# Side-chain edits to a minibinder against a GreA/GreB C-terminal domain protein

The target was the transcription elongation factor GreA/GreB C-terminal domain-containing protein.

Target sequence: MTNFNKQQVISEVLQELEKRRLELSANVEQFKKSASESSKSTESWSDSSRSQFNMMAGAIQNDIRAVESAAILLKNSASKVAKVTGVGSLVFVEENNQEKYFFIVPESAGGFSVITDGKEIFVVALTSPIGNTLINKRLGELVLFNDRNLKIVSIL

Starting minibinder sequence: SEEKEKLAEKKSKAFLSYLKMFIKDKLGFENFKSDEEVERLAFKFIGGEEDYSEFNVGPEDAKKAAEELRPLIEIYKRLIKGKLQ

The predicted pose of the binder on its target:
């Protein structure tokens, strides 16, 4: 039941977050280039487009910073085991005699799964509905999520 | 469907990937049966449709996610007309 290697889970998650960071960075650079090229025109459409390119680049840069901050936080959580679920917790949930595995991460850093030792682990943002439901819970707690009863059976 | 096909054809895979990524972050990857289901919700967000009853997500959660992503969606839609590439 608790034979997962939490450090390996975090390593897999960090690899996915680095991929996300690189993809977002490429998008920012593309929008920066588009903004520069739009400034070559005197059309009002071009002026509006420059402002909008910059707004999009700024929003994506905020996402990059969130991913970078999450990666640092998760790297530092590898040796920590808390009694109450939080960011960096690997949470084992039982539903209808089936186990599911959740790893709770900061906002912008979730929405995928990783496979460790043949088991799928759902990487969920604390701000997602399931993440928000699973945070601040103790071993043995029953939680209600979308009319489903989930039991916390392990916290790493 | 026609809007989905046009978006895909305009080298918008990167933005669609971005949108699907943050739909899954905001609403939970585990609530979707497939990448195709996430993509259908993404196209509903792009089209401004507000009937989310076919998805295993809370209606208010889906509305919140759509509103948070809408400013970027609208900017992107205005910019994909070839001048971004």
């Amino acid at each position: 039941m608790t034979n997962f290697n939490k450090q390996q889970v975090i390593s897999e998650v960090l690899q996915e977050l680095e991929k996300r960071r690189l993809e977002l960075s490429a998008n920012v650079e593309q929008f920066k280039k588009s903004a520069s090229e739009s400034s070559k025109s005197t059309e009002s459409w071009s002026d509006s487009s420059r402002s909008q390119f910059n707004m999009m680049a700024g929003a994506i840069q905020n996402d990059i910073r969130a991913v970078e901050s999450a990666a640092i936080l998760l790297k530092n959580s590898a040796s920590k085991v808390a009694k109450v679920t939080g960011v960096g917790s690997l949470v084992f949930v039982e539903e209808n005699n089936q186990e599911k595995y959740f790893f709770i991460v900061p906002e912008s850093a979730g929405g995928f799964s990783v496979i460790t030792d043949g088991k799928e682990i759902f990487v969920v943002a604390l701000t997602s509905p399931i993440g928000n439901t699973l945070i601040n819970k103790r071993l043995g707690e029953l939680v209600l999520f979308n009319d489903r009863n989930l039991k916390i059976v392990s916290i790493l | 469907s026609e809007e989905k096909e046009k978006l895909a054809e305009k080298k918008s895979k990167a933005f669609l990937s971005y949108l699907k990524m943050f739909i899954k972050d905001k609403l939970g990857f585990e609530n979707f049966k497939s990448d195709e289901e996430v993509e259908r919700l993404a196209f509903k967000f792009i089209g401004g449709e507000e009937d989310y009853s076919e998805f295993n997500v809370g209606p208010e959660d889906a509305k919140k996610a759509a509103e948070e992503l809408r400013p970027l969606i609208e900017i992107y839609k205005r910019l994909i007309k070839g001048k971004l590439q």

All structures and binding effects described here were predicted by computation, and none was measured in a laboratory.

## Design 1

With binder aspartate 61 changed to isoleucine and arginine 78 to tyrosine, predicted affinity stayed near that of the running best, the starting sequence. Ile61 lay against target Pro129, as the aspartate had. Arg78 had only grazed target Gln52, whereas Tyr78 rested on it and hydrogen-bonded to Ser49. Binder Phe22, however, lost target Leu24 and Asp63, and the edits were not kept.

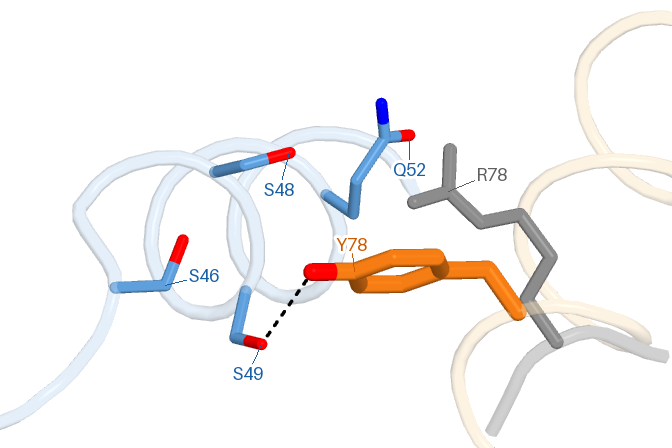
Arginine 78 (gray) to tyrosine (orange), with target residues including Ser49 and Gln52 in blue. These views use one predicted model apiece and draw its polar contacts as dashes; the text counts only contacts that most of the models share.

## Design 2

The variant with glutamate 30 to histidine and leucine 72 to arginine had modelled binding on par with the running best. His30 kept the glutamate's contacts with target Phe102, Phe122 and Ile130, suggesting that this hydrophobic patch had no need of an acid. Arg72 stayed on target Met56 and traded Ala59 for a salt bridge to Asp63. Neither edit was carried forward.

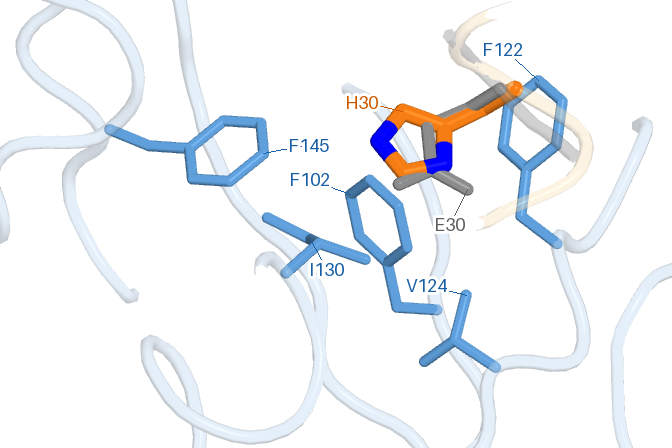
Glutamate 30 to histidine, with target Phe102, Phe122 and Ile130.

## Design 3

According to the structural model, phenylalanine 22 to tyrosine with aspartate 25 to asparagine decreased binding. Phe22, in the first helix, had touched target Leu24, Asp63 and Ser108, while Tyr22 found no lasting partner. Asn25 preserved the hydrogen bonds to the backbone of target Ser108, Ala109 and Gly110, but a neutral amide generally accepts such bonds less strongly than a carboxylate. Either edit could have been responsible.

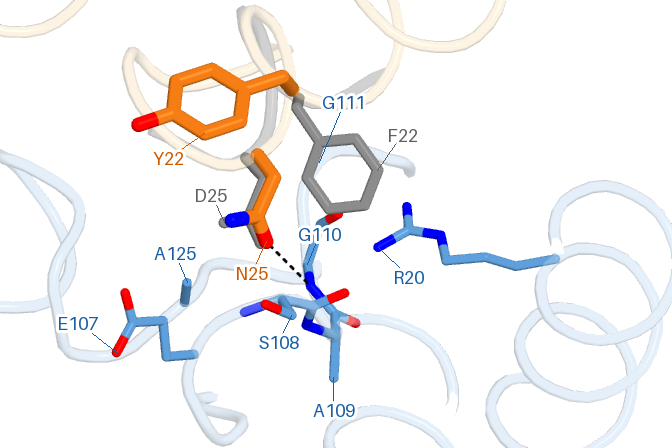
Aspartate 25 to asparagine and phenylalanine 22 to tyrosine, with target Arg20 and Glu107 through Gly111.

## Design 4

After aspartate 25 to alanine and leucine 27 to phenylalanine, predicted affinity fell far below that of the running best. The binder could not be placed reliably, so there were no new contacts to read. Leu27 had only skimmed target Ser128 and Pro129. Alanine cannot make Asp25's side-chain hydrogen bonds to the target loop, a plausible cause, although the bulkier Phe27 may have contributed.

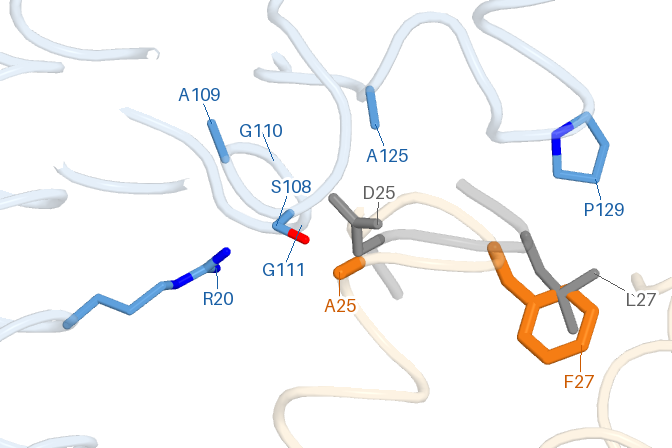
Aspartate 25 to alanine and leucine 27 to phenylalanine, with target Ser108 through Gly111 and Pro129.

## Design 5

For lysine 24 to histidine with isoleucine 75 to leucine, computed binding was much weaker than the running best's. Lys24 had lain along target Gly111, and Ile75, in the third helix, against target Gln52, Met55 and Met56. The model settled on no trustworthy arrangement of the complex, so contacts could not explain the loss or assign it to either edit.

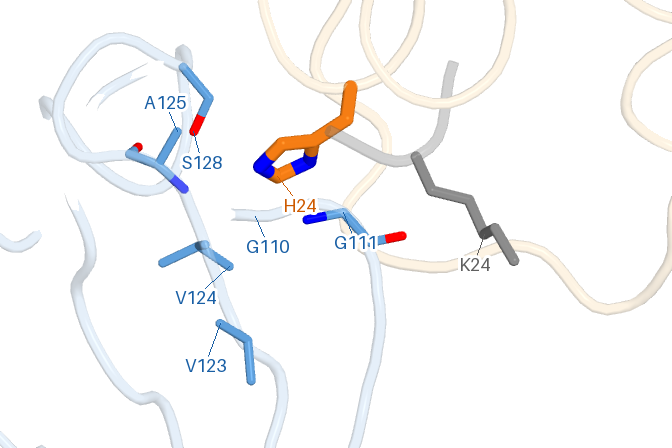
Lysine 24 to histidine, with target Gly110, Gly111 and Ala125.

## Design 6

In the model, phenylalanine 22 to serine with leucine 27 to lysine reduced binding. Ser22 held none of the ring's contacts with target Leu24, Asp63 and Ser108, and Lys27 merely brushed target Pro129. New contacts elsewhere, including binder Ala14 against target Phe31, did not compensate. The cost may have come from shrinking residue 22, putting a charge at 27, or both.

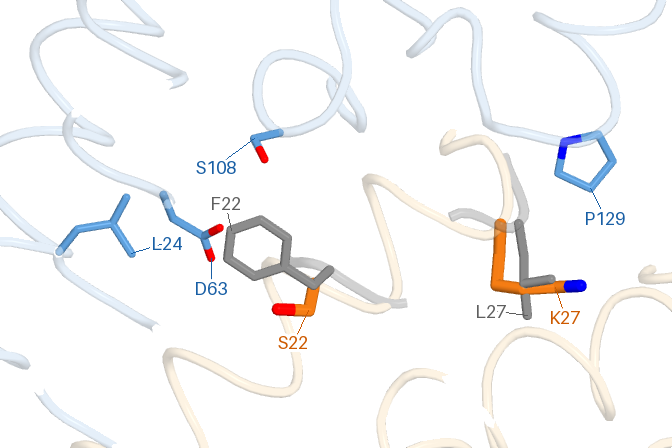
Phenylalanine 22 to serine and leucine 27 to lysine, with target Leu24, Asp63, Ser108 and Pro129.

## Design 7

With aspartate 25 to histidine and asparagine 31 to tryptophan, predicted affinity dropped sharply from the running best. His25 bonded to the backbone of target Ser108 but no longer to Ala109 or Gly110. The binder shifted, bringing its Lys10 near the like charge of target Lys33. Binder residue 31 had no stable contact in either form, which made the histidine the likelier cause.

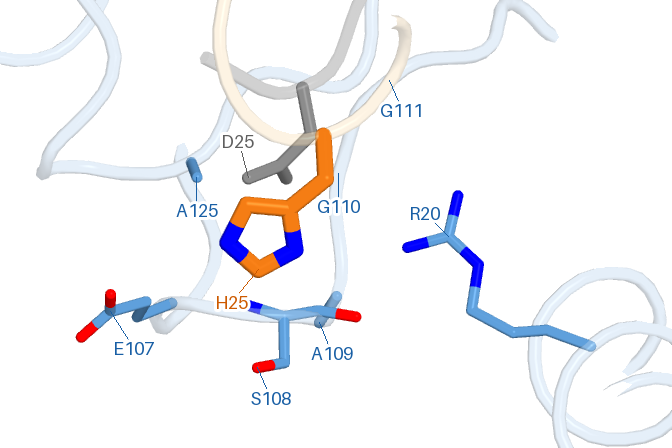
Aspartate 25 to histidine, with target Arg20, Ser108, Ala109 and Gly110.

## Design 8

The variant carrying alanine 14 to lysine and phenylalanine 22 to tyrosine was predicted to bind about as well as the running best. Ala14 had grazed target Asn27, and Lys14 added only glancing contact with Ala26 and Gln30. Tyr22 again disengaged, while binder Lys26 met target Glu107. The pair was not kept, but tolerance of Tyr22 here pointed toward Asn25 as the liability in design 3.

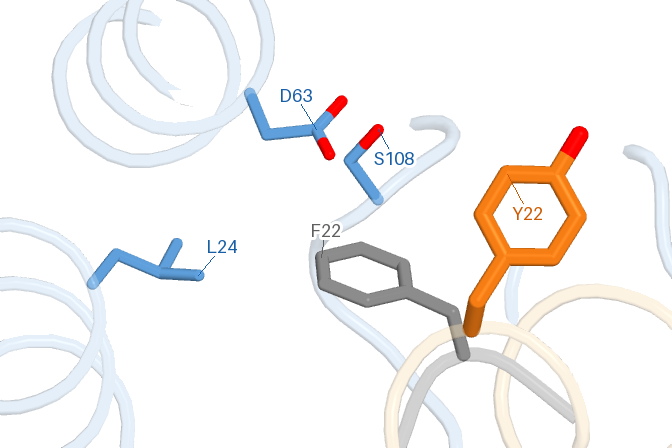
Phenylalanine 22 to tyrosine, with target Leu24, Asp63 and Ser108.

## Design 9

According to the model, aspartate 25 to serine with leucine 79 to tyrosine weakened binding. Ser25 stayed loosely beside the target's Ser108 loop without hydrogen-bonding to it. Leu79 had sat against target Ser49 and Phe53, whereas Tyr79 hardly reached Phe53. Both sites lost contact, so both may have contributed.

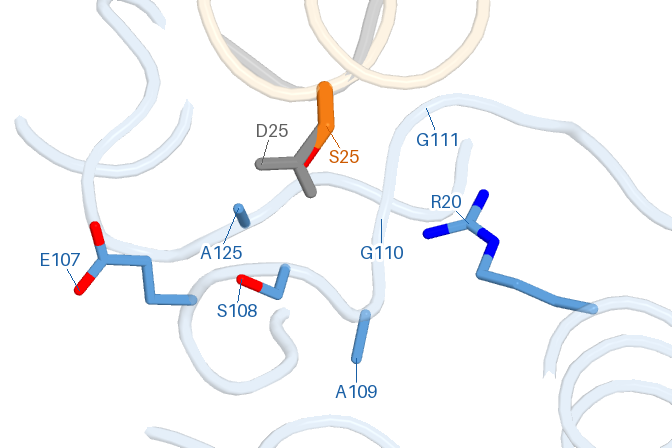
Aspartate 25 to serine, with target Ser108 through Gly111 and Ala125.

## Design 10

After asparagine 31 to valine and leucine 79 to tryptophan, the running best's predicted affinity was retained. Binder residue 31 still had no steady partner. Trp79 kept target Phe53 but gave up Ser49. Elsewhere, binder Phe15 gained target Phe31, while binder Phe22 lost target Leu24 and Asp63. The larger ring offered no evident advantage, and neither edit was kept.

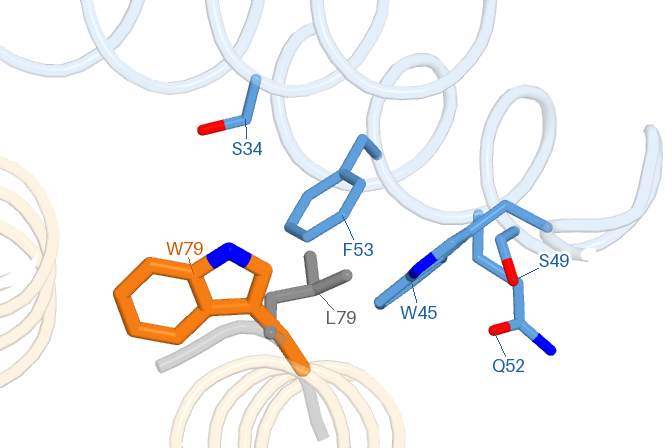
Leucine 79 to tryptophan, with target Ser49, Gln52 and Phe53.

## Design 11

For aspartate 25 to glutamate with lysine 83 to methionine, computed binding was comparable to that of the running best, which stayed in place. Met83 exchanged a faint contact with target Trp45 for one with Phe53. Glu25 touched target Ser108 and Gly110 but hydrogen-bonded only to the Ser108 backbone. Since the Asn25 design had kept every bond to that loop and fared worse, negative charge seemed to matter more than the exact bonding pattern. New bonds from binder Lys11 to target Gln30 and Ser34 may also have helped.

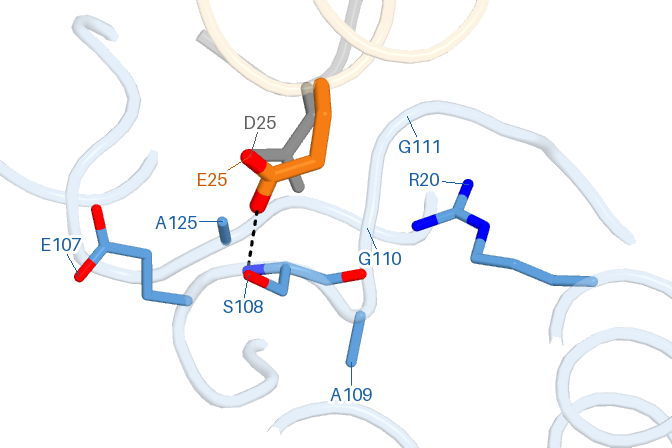
Aspartate 25 to glutamate, with target Arg20, Ser108 and Gly110.

## Design 12

In the model, alanine 14 to lysine with isoleucine 75 to leucine left binding essentially unaffected. Lys14 settled against target Asn27, and Leu75 held target Gln52 and Met56 while losing Met55. These edits were not kept either. With leucine tolerated here, the large loss in design 5 more likely arose from His24 or from that particular pairing.

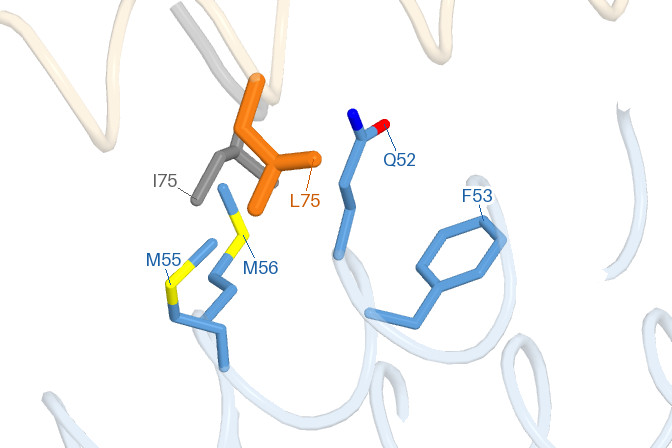
Isoleucine 75 to leucine, with target Gln52, Met55 and Met56.

## Design 13

With phenylalanine 22 to lysine and leucine 79 to isoleucine, predicted affinity improved over the running best. Phe22 had set a nonpolar ring against target Asp63, a contact that often slipped in other designs. Lys22 formed a salt bridge with that carboxylate, plausibly a better chemical match. Ile79 kept target Phe53 and exchanged Ser49 for Gln52. The two effects could not be separated, and both edits went into the new running best.

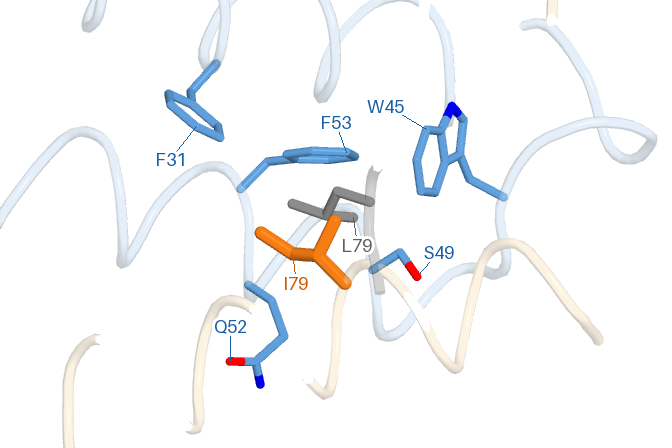
Leucine 79 to isoleucine, with target Ser49, Gln52 and Phe53.

## Design 14

The variant with methionine 21 to phenylalanine and leucine 27 to lysine was predicted to bind far more weakly than the new running best. Phe21 kept the methionine's contacts with target Arg20 and Leu24 and spread onto Asp63 and Ser108, while binder Lys22 lost its close packing against Asp63. The ring may have crowded that site. Lys27 scarcely touched target Ser128 and Pro129, but it had also appeared in the poorer design 6 and remained a suspect.

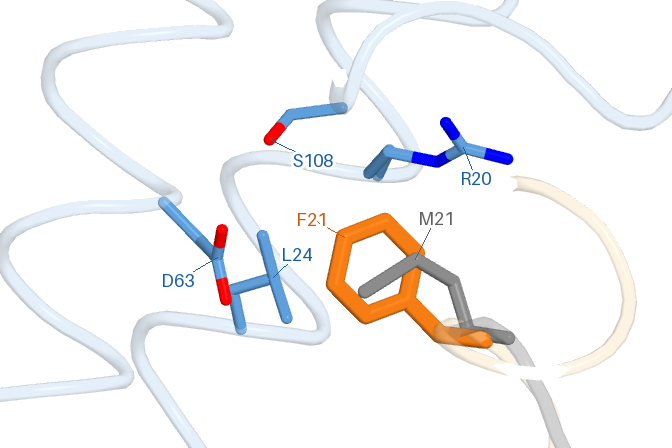
Methionine 21 to phenylalanine, with target Arg20, Leu24, Asp63 and Ser108.

## Design 15

According to the structural model, lysine 11 to valine with phenylalanine 29 to alanine increased binding. Lys11 had hydrogen-bonded to target Ser34, whereas Val11 nestled against target Phe31 and Phe53, an aromatic surface suited to a compact hydrophobe. In the binder's loop, Ala29 kept target Gly111 and Phe112 but released Ser113 and Phe122.

Binder Leu7, Ala14 and Tyr18 also gained contacts with target Trp45, Phe31 and Met56, respectively, suggesting that the first helix had seated more closely. Neither edit was tested alone, and both were carried forward.

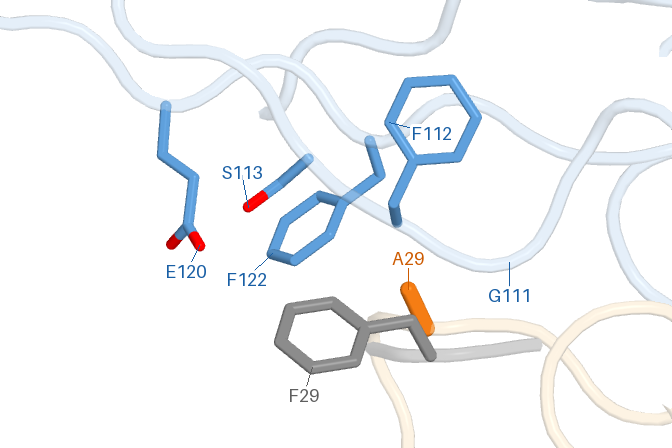
Phenylalanine 29 to alanine, with target Gly111, Phe112, Ser113 and Phe122.

## Design 16

After alanine 14 to tyrosine and lysine 22 to tyrosine, predicted affinity diminished versus the running best. Tyr14 added target Ala26 and Asn27 to the alanine's contacts with Gln30 and Phe31. Tyr22 once more had no stable partner, and the salt bridge to target Asp63 disappeared. That loss may have outweighed the added surface, though the bulk of Tyr14 could itself have been unfavorable.

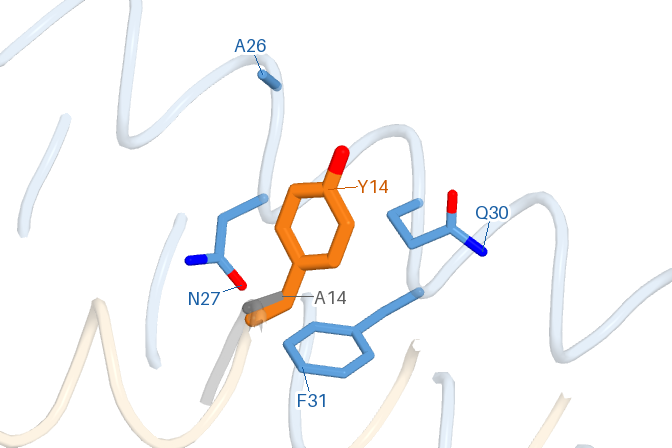
Alanine 14 to tyrosine, with target Ala26, Asn27, Gln30 and Phe31.

## Design 17

For valine 11 to isoleucine with lysine 24 to glutamine, modelled binding was level with the running best. Ile11 held target Phe31 and Phe53 and also reached Ser34. Gln24 stayed against target Gly111 and added a hydrogen bond to its backbone. Both preserved the existing contacts and looked like acceptable alternatives, but neither was adopted.

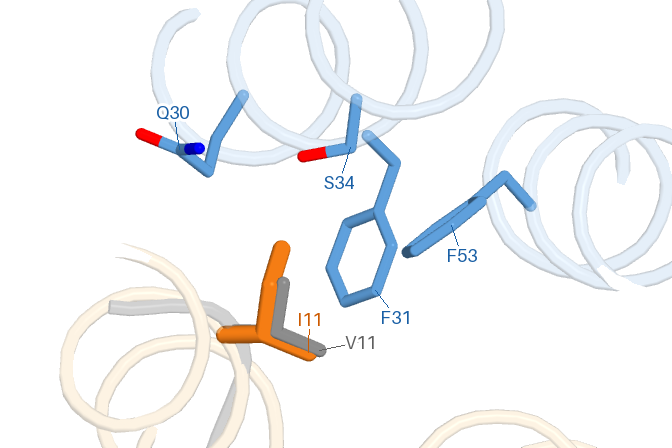
Valine 11 to isoleucine, with target Phe31, Ser34 and Phe53.

## Design 18

In the model, glycine 28 to tyrosine with glycine 58 to glutamine left binding about the same. Both loop glycines had been marginal to the interface. Tyr28 lay across target Gly111, Phe112 and Phe122 and hydrogen-bonded to Ser113, while Gln58 bonded to target Asn146. However, binder Ala29 lost its contacts, and binder Asp25 and Glu30 came near target Glu107 and Glu95, respectively. Lost packing and charge repulsion may have cancelled the gains, and the edits were not kept.

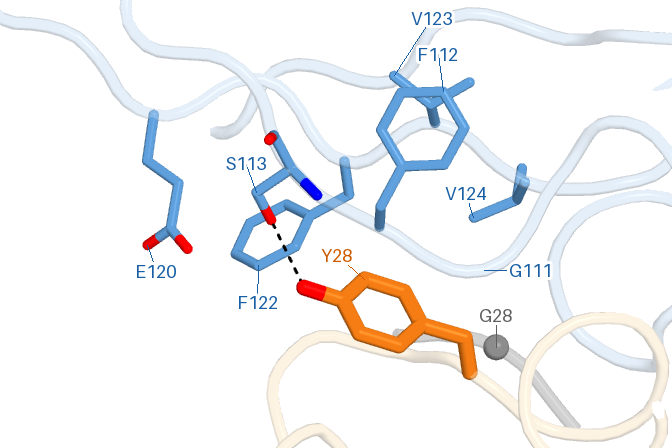
Glycine 28 to tyrosine, with target Gly111, Phe112, Ser113 and Phe122.

## The overall best and what the target wanted

Design 15 was the best overall, with a confidently modelled interface and far better predicted binding than the start. It carried lysine 11 to valine, phenylalanine 22 to lysine, phenylalanine 29 to alanine and leucine 79 to isoleucine.

Final sequence: SEEKEKLAEKVSKAFLSYLKMKIKDKLGAENFKSDEEVERLAFKFIGGEEDYSEFNVGPEDAKKAAEELRPLIEIYKRIIKGKLQ

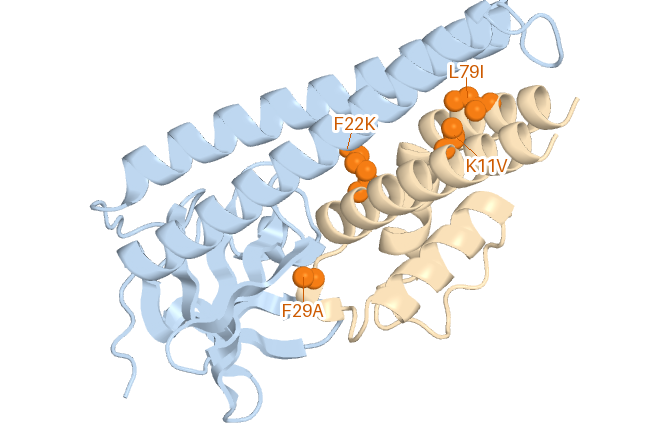
The final complex, with the target in pale blue, the binder in pale orange and side chains that differ from the start as orange spheres.

The predictions most consistently favored an acid at binder position 25, facing the backbone of target Ser108 through Gly110. Along the same helix, they favored valine or isoleucine at 11 against target Phe31 and Phe53, and lysine at 22 opposite target Asp63. Binder Tyr18, never varied, also bonded to Asp63 and lay against target Leu24, Met56 and Ile60. Methionine served at 21, and lysine or glutamine at 24.

In the third helix, the predictions favored branched aliphatic side chains at 75 and 79, against the target surface formed by Gln52, Phe53, Met55 and Met56. Alanine sufficed at binder positions 14 and 29, and added contacts at 28, 58 and 78 brought no net predicted gain.

The predictions argued against neutral replacements for binder Asp25 and against giving up the Lys22 salt bridge. Binder Phe21, His24, Lys27, Phe27, Tyr14 and Tyr79 appeared only in poorer designs, although the pairing of edits left their individual effects uncertain.